# Reshaping a Helical Binder Against a Necator americanus Protein

The target is a single domain-containing protein from the hookworm Necator americanus.

Target sequence: MILRNVSTFLMVVLTNVFAEFCGNNRIPFGIEVHKDGHVILLCSRPNCHEKKYAECPERAQSRSCPSNTSWVGGLQRTVDGQLFLQCCEYPLMEKYGQLMFTDVVVRRGEFFEAEEKYDKNDEDVVHFDLITNIRKGVDDRGEFYSLTVHRYFCGKIPDTPPVWYQKKNWPFWPEMEIEQQS

Starting binder: MRDQQRIFEKRYALRAFKKGFRYYHKLARKSGDYSAVLRFIREFKRYIKENDLSTENMRAQVERFIRERL

Backbone model:
């Protein structure tokens, strides 16, 4: 009754309209989620292929990027906190991309930073990992972002996918039996 | 404490871990002796625990990195 939510409206309208874009010649290698809800998309340009550009829509208007030929080239949060994505198309992702991780969770105050590997001369990238989809959710611990991560191979694709990437029951931390058996 | 500073601190720590791990792992592959790599991992786990950086997020990123390479 007496508590008018005008200032709440104002804060939602003024503080939650942010957009981040990598452009068509960079890839999303990570994100930061700040405690105020601001999301920073981390972009890089690996020295991997001839200069080929992704096909990116003008705006971040998709709810998800589920295709194996796309990645999250940009994102935007609306005033009511909904997440929208710019799904950039790169057809070579079908051939050279390999799913590495699903459900990589990032919460407020956290980050994710993808890997890349260089050749023996540290000159060219052999492969790099990138964020190909993001899902925003809320659970009993609060707001979270769930990432899908692919690896893009700049040359030969391994004949066999890494066995370890599907393990669910990884122990707490690797135990070192070198020390003791107490 | 500033949240943005804590994120930078975590990112810096993780990058330093990866660089140190690659160095010791390269030596271990040549010698066949992995004891220095394992000590380095243990010391890093202690460091992040003592500095209040050992969140689930940090540990998961460290574990994914190690698992892929060992």
């Amino acid at each position: 009754m007496i508590l008018r939510n005008v200032s709440t409206f104002l804060m939602v309208v003024l503080t939650n309209v942010f957009a981040e874009f990598c452009g068509n010649n960079r890839i999303p290698f990570g994100i930061e989620v700040h405690k105020d809800g601001h999301v920073i998309l981390l972009c890089s340009r690996p020295n991997c292929h001839e200069k080929k550009y992704a096909e990116c829509p003008e705006r971040a208007q998709s709810r998800s990027c589920p295709s194996n030929t796309s990645w999250v080239g940009g994102l935007q949060r609306t005033v009511d906190g909904q997440l929208f994505l710019q799904c950039c198309e790169y057809p070579l992702m079908e051939k050279y991309g390999q799913l590495m991780f699903t459900d990589v969770v990032v919460r407020r105050g956290e980050f994710f930073e993808a890997e890349e590997k260089y050749d023996k001369n540290d000159e060219d990238v052999v492969h790099f990992d990138l964020i190909t989809n993001i899902r925003k959710g809320v659970d009993d611990r609060g707001e979270f972002y769930s990432l899908t991560v692919h690896r893009y191979f700049c040359g030969k694709i391994p004949d066999t996918p890494p066995v370890w990437y599907q393990k669910k029951n990884w122990p707490f931390w690797p135990e070192m039996e070198i020390e003791q058996q107490s | 404490m500033r949240d943005q500073q804590r994120i930078f601190e975590k990112r810096y720590a993780l990058r330093a871990f990866k660089k140190g791990f690659r160095y010791y792992h390269k030596l271990a592959r040549k010698s066949g002796d992995y004891s220095a790599v394992l000590r380095f991992i243990r010391e890093f786990k202690r460091y992040i625990k003592e500095n209040d950086l050992s969140t689930e997020n940090m540990r998961a990123q460290v574990e994914r990195f190690i698992r892929e390479r060992l």

Every structure and every binding outcome below was computed by a model; none was measured.

## Step 1: R11Q, R15K, Q61W, E63Y

The template, here the starting binder, took four mutations. In its first helix, R11 packed on target E32, L42 and F111 and formed salt bridges with E32 and E113, while R15 formed another with E113. In the third helix, Q61 packed on F111 and F112 and hydrogen-bonded to the backbone of F111 and E113, and E63 packed on W173.

The four mutations vs. the template, in predicted binding: a large advantage to the template, which stayed unchanged. The model settled on no trustworthy placement, so new contacts cannot be read. One likely factor is R11Q, which gave up a positive charge facing two target glutamates.

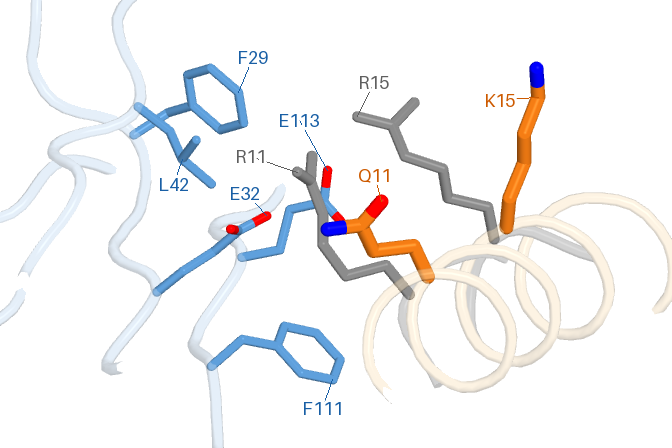
R11Q and R15K, with the variant laid onto the earlier design's pose: old side chains gray, new ones orange, and target residues F29, E32, L42, F111 and E113 blue. In every panel, a dashed line is a polar contact in that particular model; the text counts only contacts that most of the models share.

## Step 2: R15Y, R64D

R15, on helix 1, held its salt bridge with target E113. R64, on helix 3, packed on F101.

Binding after R15Y and R64D was predicted to be far weaker, and neither was kept. The binder settled in a different pose, where Y15 only grazed S44 and D64 had no lasting contact. Both mutations removed a positive charge, and a neutral tyrosine could not replace the salt bridge to E113, which probably contributed.

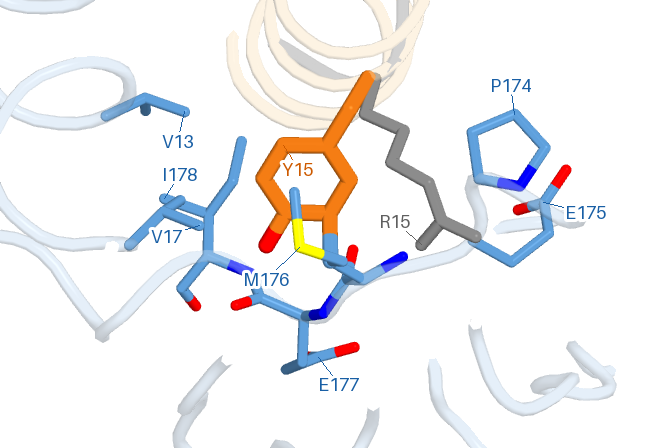
R15Y, with the old binder laid onto the new pose, near target residues V13, V17, P174, E175, M176, E177 and I178.

## Step 3: R67A, R69Y

Both positions lie near the end of helix 3. R67 packed on target W164 and W170, and R69 formed a salt bridge with E115.

If the binder underwent R67A and R69Y, its complex with the target was predicted to form more readily. Both mutations joined the template. A67 still packed on W164, Y69 held nothing steadily, R15 now also packed on E113, and I66 packed on W170. Perhaps the small alanine left room for I66 to replace the lost W170 contact. The two mutations were not tested apart.

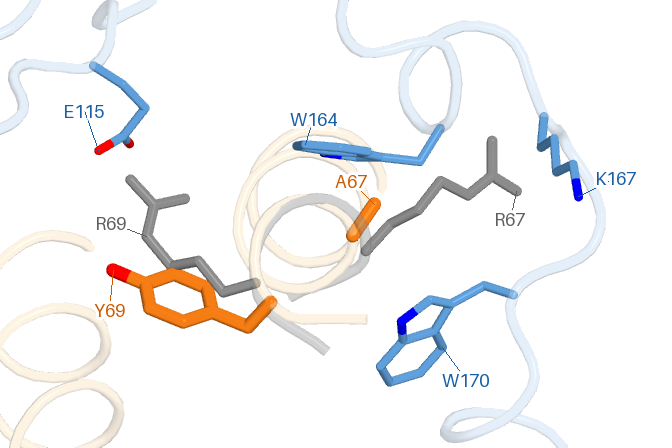
R67A and R69Y near target residues E115, W164, K167 and W170.

## Step 4: K18R, E63D

K18, on helix 1, packed on target E115 and formed a salt bridge with it. E63, on helix 3, packed on W173.

With K18R and E63D, this binder was predicted to grip the target about the same, so the template stayed as it was. R18 hydrogen-bonded to the backbone of E113 and A114 while still packing on E115; D63 lost its contact. In a shifted pose, R22 formed a salt bridge with D122 and K26 hydrogen-bonded to the backbone of N121, but I41 left M176 and R59 left W173. These gains and losses may have cancelled out.

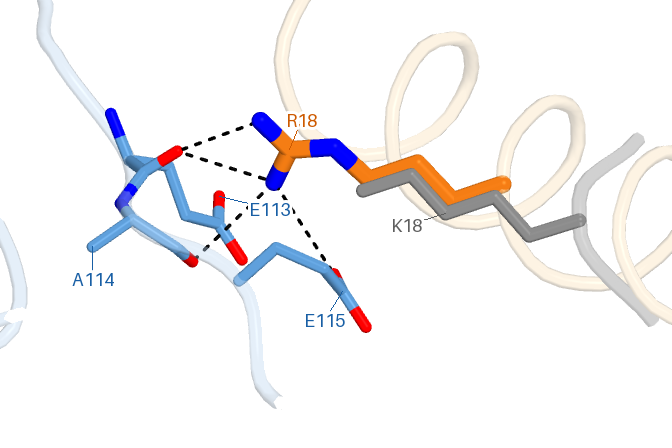
K18R near target residues E113, A114 and E115.

## Step 5: Q4K, K10M, K18R, R22D

All four positions are on helix 1. Q4 packed on target H34. K10 packed on F111 and hydrogen-bonded to the backbone of G109. K18 and R22 both formed salt bridges with E115.

The four mutations vs. the template, in predicted binding: advantage to the variant. All four were carried forward. K4 kept H34, M10 kept F111, R18 hydrogen-bonded to the backbone of E113, and D22 touched nothing steadily. Elsewhere, N57 added a hydrogen bond to the backbone of V105 and E68 packed on W164, while L38 lost F172 and R6 came near the like-charged K35. Nonpolar methionine plausibly suits aromatic F111, but the credit cannot be divided among the four.

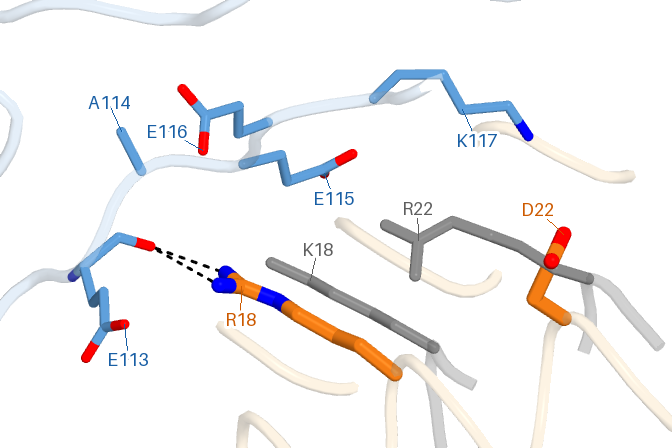
K18R and R22D near target residues E113, A114, E115, E116 and K117.

## Step 6: D3P, L70A

D3, at the start of helix 1, packed on target K35 and hydrogen-bonded to its backbone. L70, at the binder's last position, made only light contact with W170.

Binding after D3P and L70A was predicted to be weaker, and the template was retained. P3 still packed on K35 but lost the hydrogen bond, and A70 touched W170 as lightly as before. The pose shifted and I66 gained packing on F172. A likely reason is that proline's nonpolar side chain cannot form the hydrogen bond that aspartate made.

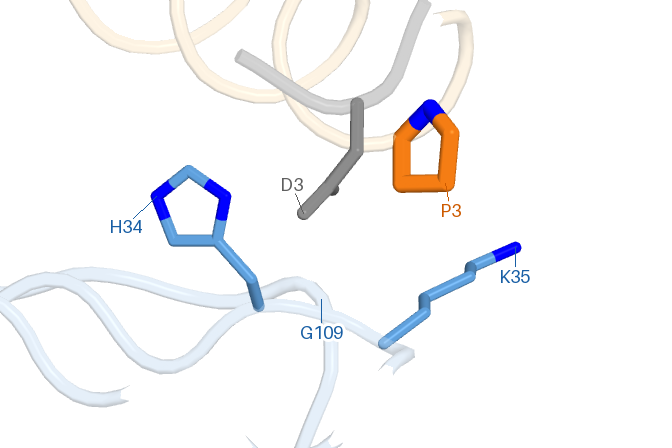
D3P near target residues H34, K35 and G109.

## Step 7: E56P, N57S

These neighbors open helix 3. E56 formed a salt bridge with target R141. N57 packed on E110 and hydrogen-bonded to the backbone of V105 and F111.

If the binder underwent E56P and N57S, its complex was predicted to form far less readily, so neither mutation was adopted. The model offered no pose reliable enough to interpret. The contacts therefore do not explain the result, or show which mutation did the harm.

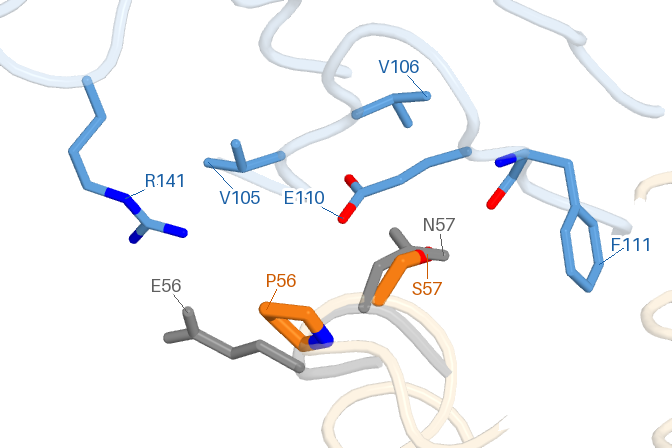
N57S and E56P, with the variant laid onto the earlier design's pose, near target residues V105, V106, E110, F111 and R141.

## Step 8: I7G, A67W

I7, on helix 1, packed on target E32, H34 and G109. A67, on helix 3, made slight contact with K167.

With I7G and A67W, this binder was predicted to grip the target far worse, and the template did not change. Neither G7 nor W67 kept a steady contact. The pose shifted: L70 gained F172, R64 lost V104, and R6 moved away from K35. Glycine has no side chain with which to replace isoleucine's packing, a probable part of the loss.

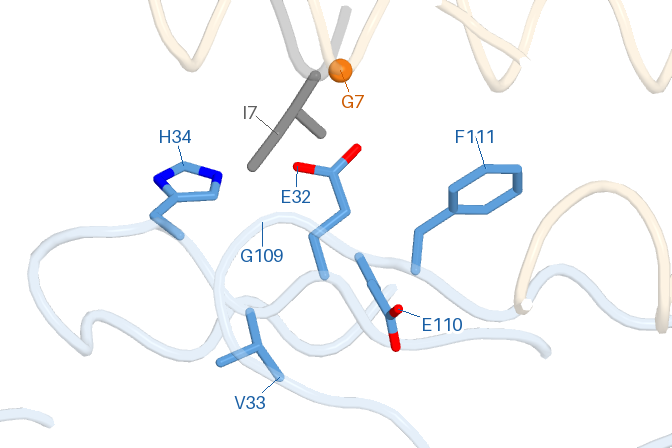
I7G near target residues E32, V33, H34, G109, E110 and F111.

## Step 9: I7L, D22R

I7 still packed on target E32, H34 and G109. D22, farther along helix 1, had no steady contact.

I7L with D22R vs. the template, in predicted binding: a tie. The template kept I7 and D22. L7 packed on H34, G109, E110 and F111, though no longer on E32, and R22 only brushed E115. Leucine matches isoleucine in size and nonpolar character, which may be why the exchange was tolerated.

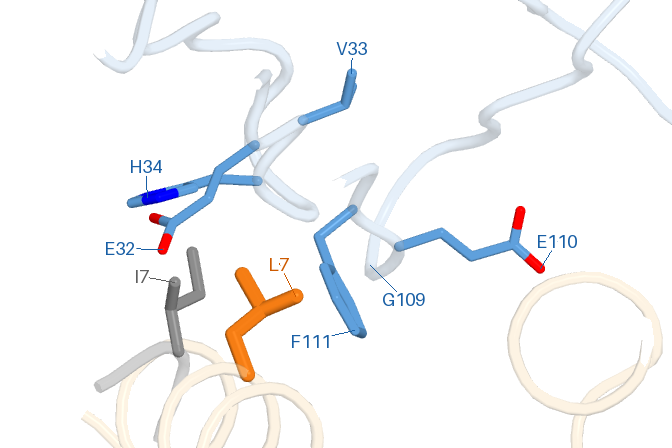
I7L near target residues E32, V33, H34, G109, E110 and F111.

## Step 10: R18H, L70M

R18 hydrogen-bonded to the backbone of target E113 from helix 1. L70 lightly touched W170.

Binding after R18H and L70M was predicted to be far weaker, so both were dropped. With no dependable pose, the new contacts are unknown. Histidine is smaller than arginine and usually uncharged, a possible handicap beside the acidic E113 and E115, but L70M may have contributed.

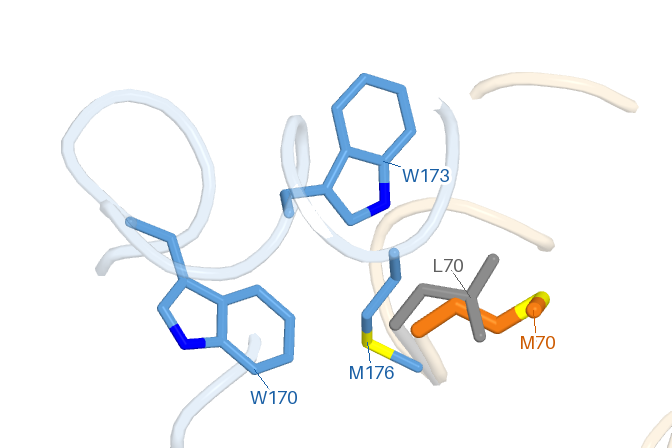
L70M, with the variant laid onto the earlier design's pose, near target residues W170, W173 and M176.

## Step 11: R6G, R64H

R6, on helix 1, sat near target K35, a pairing of like charges. R64, on helix 3, packed on F101 and V104.

If the binder underwent R6G and R64H, its complex was predicted to form far less readily, and the template stood. G6 touched nothing steadily, and in a shifted pose H64 only skimmed F101 and W164. The shorter histidine probably could not match arginine's packing. Relieving the like-charge pairing at K35 did not rescue the design.

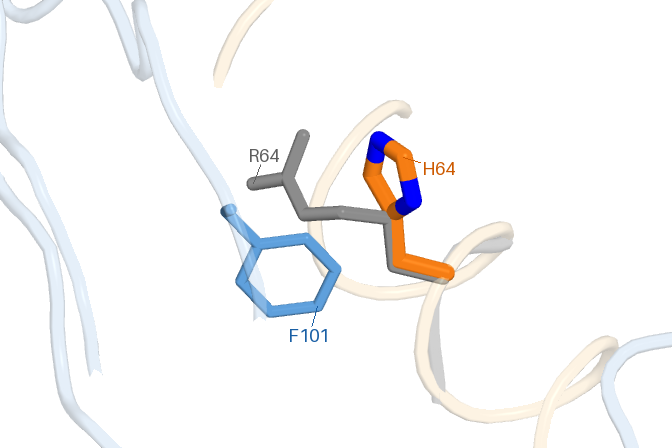
R64H, with the old binder laid onto the new pose, near target residue F101.

## Step 12: L38F, F65T

L38, on helix 2, had no steady contact. F65, on helix 3, packed on target E115.

With L38F and F65T, this binder was predicted to grip the target about the same, and neither mutation was taken up. F38 grazed F172. T65 packed on E115 and also hydrogen-bonded to it, R18 gained a salt bridge with E115, and R6 moved away from K35. Polar threonine may have offset phenylalanine's lost bulk by bonding to the charged glutamate.

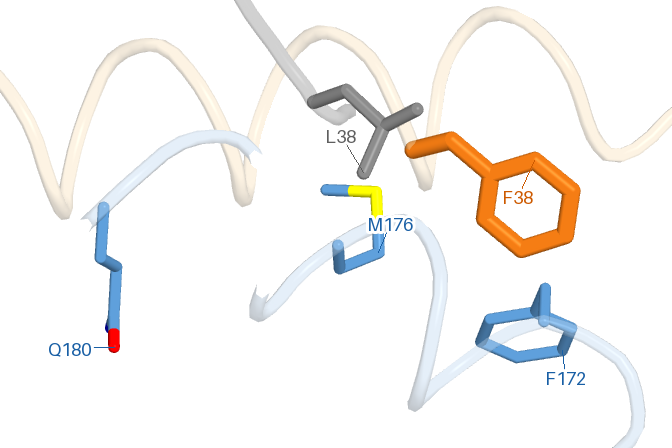
L38F near target residues F172, M176 and Q180.

## Step 13: R2S, N57S

R2, before helix 1, touched nothing steadily. N57 packed on target E110 and hydrogen-bonded to the backbone of V105 and F111.

R2S with N57S vs. the template, in predicted binding: advantage to the variant. Both entered the template. S2 remained without contact. S57 kept E110 and the bond to F111's backbone, lost the one to V105, and gained a hydrogen bond from its own backbone to E110. E56's backbone also bonded to E110, T55 packed there, and L38 packed on F172. Serine's smaller size may have allowed this closer fit around E110, though R2S was not tested separately.

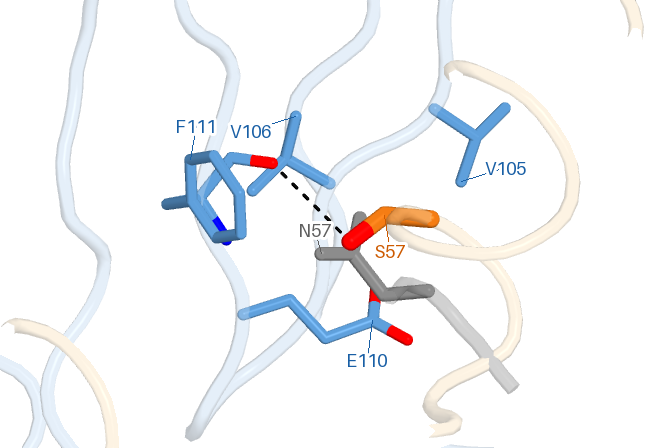
N57S near target residues V105, V106, E110 and F111.

## Step 14: M10I, R18Y, I41M, Q61Y

On helix 1, M10 packed on target F111 and R18 hydrogen-bonded to the backbone of E113. I41, on helix 2, lightly touched F172. Q61, on helix 3, packed on F112 and hydrogen-bonded to the backbone of F111 and E113.

Binding after these four mutations was predicted to be far weaker, leaving the template intact. No believable pose emerged. Tyrosine is bulkier than glutamine and lacks its amide group, so Q61Y may have cost the two backbone bonds, but any of the four could have contributed.

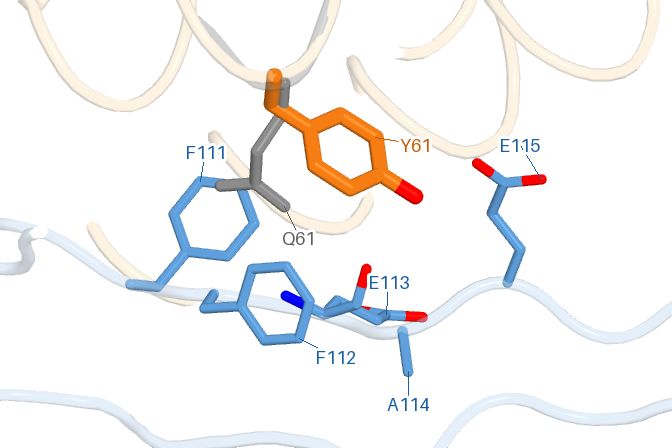
Q61Y, with the variant laid onto the earlier design's pose, near target residues F111, F112, E113, A114 and E115.

## Step 15: M10V, R18K

M10 packed on target F111, and R18 hydrogen-bonded to the backbone of E113.

If the binder underwent M10V and R18K, its complex was predicted to form far less readily, so M10 and R18 stayed. Again the modelled placement was too uncertain to read. Lysine and arginine had come out level at position 18 in an earlier pairing, which casts more suspicion on M10V: valine is shorter than methionine and may not reach F111 as well. That remains an inference.

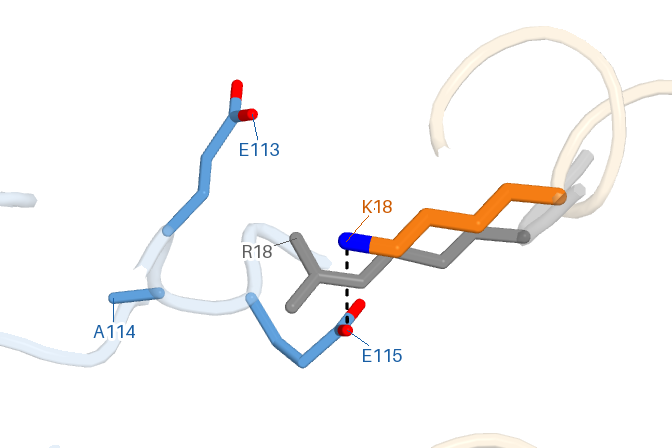
R18K near target residues E113, A114 and E115.

## Step 16: S57N, A67R

S57 packed on target E110, bonded to it through its own backbone, and hydrogen-bonded to the backbone of F111. A67 lightly touched V163 and W164.

With S57N and A67R, this binder was predicted to grip the target worse, and the template kept S57 and A67. N57 packed on E110 and hydrogen-bonded to the backbone of V105, but lost F111. T55 and E56's backbone also let go of E110, while R18 packed on E115 and Y69 hydrogen-bonded to it. R67 brushed K167, K168, N169 and W170; its positive charge near two lysines was probably unhelpful.

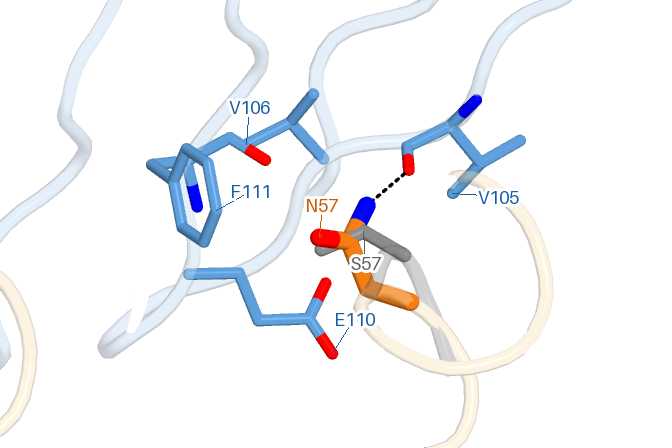
S57N near target residues V105, V106, E110 and F111.

## Step 17: R18G, F65R

R18 hydrogen-bonded to the backbone of target E113, and F65 packed on E115.

R18G with F65R vs. the template, in predicted binding: advantage to the template, which was kept. R65 packed on E115, formed a salt bridge with it, and hydrogen-bonded to the backbone of E113. G18 held nothing, and R15 stopped packing on E113 as the pose shifted. Without a side chain, glycine could not replace R18's contact, and R65's new bonds apparently did not compensate.

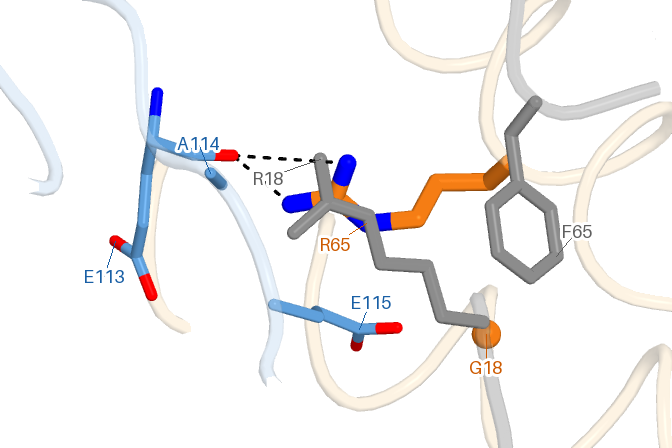
F65R and R18G near target residues E113, A114 and E115.

## Step 18: Y34E, E56Y

Y34, on helix 2, had no steady contact. E56 formed a salt bridge with target R141, and its backbone hydrogen-bonded to E110.

Binding after Y34E and E56Y was predicted to be about the same, so the template was left alone. E34 still touched nothing. Y56 lost the salt bridge but kept the backbone bond to E110, which does not depend on a charged side chain and may have helped preserve binding. In a shifted pose, L38 lost F172 and E68 came near the like-charged D129.

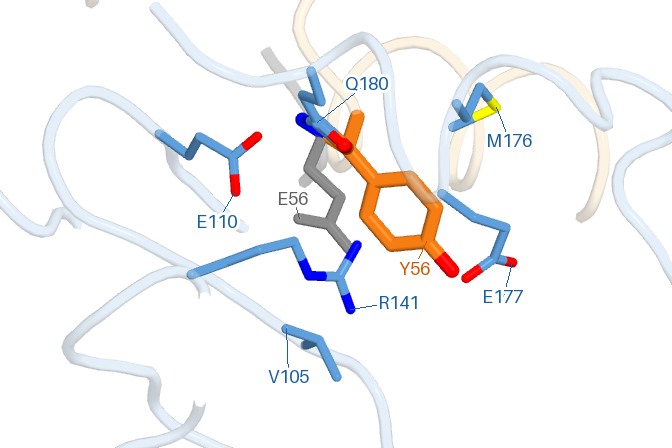
E56Y near target residues V105, E110, R141, M176, E177 and Q180.

## The final design

The overall best was the template set in step 13. It carried R2S, Q4K, K10M, K18R, R22D, N57S, R67A and R69Y, and was predicted to bind far better than the starting binder.

Final binder: MSDKQRIFEMRYALRAFRKGFDYYHKLARKSGDYSAVLRFIREFKRYIKENDLSTESMRAQVERFIAEYL

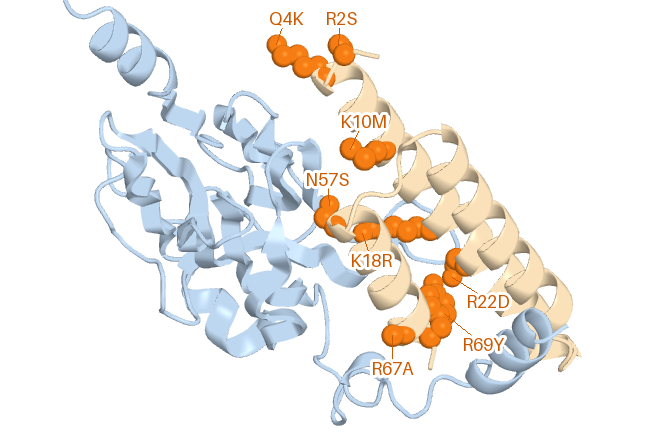
The whole final complex, with the target pale blue, the binder pale orange, and side chains that differ from the start shown as orange spheres.

## What this target wants from a binder

The predictions favor a first helix that combines nonpolar and positively charged side chains. Position 7 wants a branched nonpolar residue: isoleucine and leucine came out level, while the variant with glycine fell far behind. Methionine at 10 suits F111 better than the shorter valine or isoleucine appeared to, though other mutations accompanied each. Arginines at 11 and 15 face the acidic E32 and E113, and every variant that replaced them fared far worse. Position 18 favors a long, positive side chain, with histidine, tyrosine and glycine all appearing in losing combinations. Aspartate at 3 is worth keeping for its bond to K35's backbone.

On the third helix, serine at 57 has the best support: it was in one winning pair, and reverting it was part of a losing one. It also appeared in a failed pair with E56P, so proline at 56 is a risk, whereas tyrosine there was tolerated. Glutamine at 61 and arginine at 64 are best left alone, since large aromatics at 61 and aspartate or histidine at 64 came only with large losses. Position 67 favors small alanine over arginine or tryptophan, and position 65 accepts phenylalanine or threonine.

The main things to avoid are losing positive charge opposite E32 and E113, adding it near K167 and K168, and stripping nonpolar side chains from the surface around H34 and F111. Because mutations were always tested in groups, these are leanings drawn from predictions, and single mutations would be the clearest way to check them.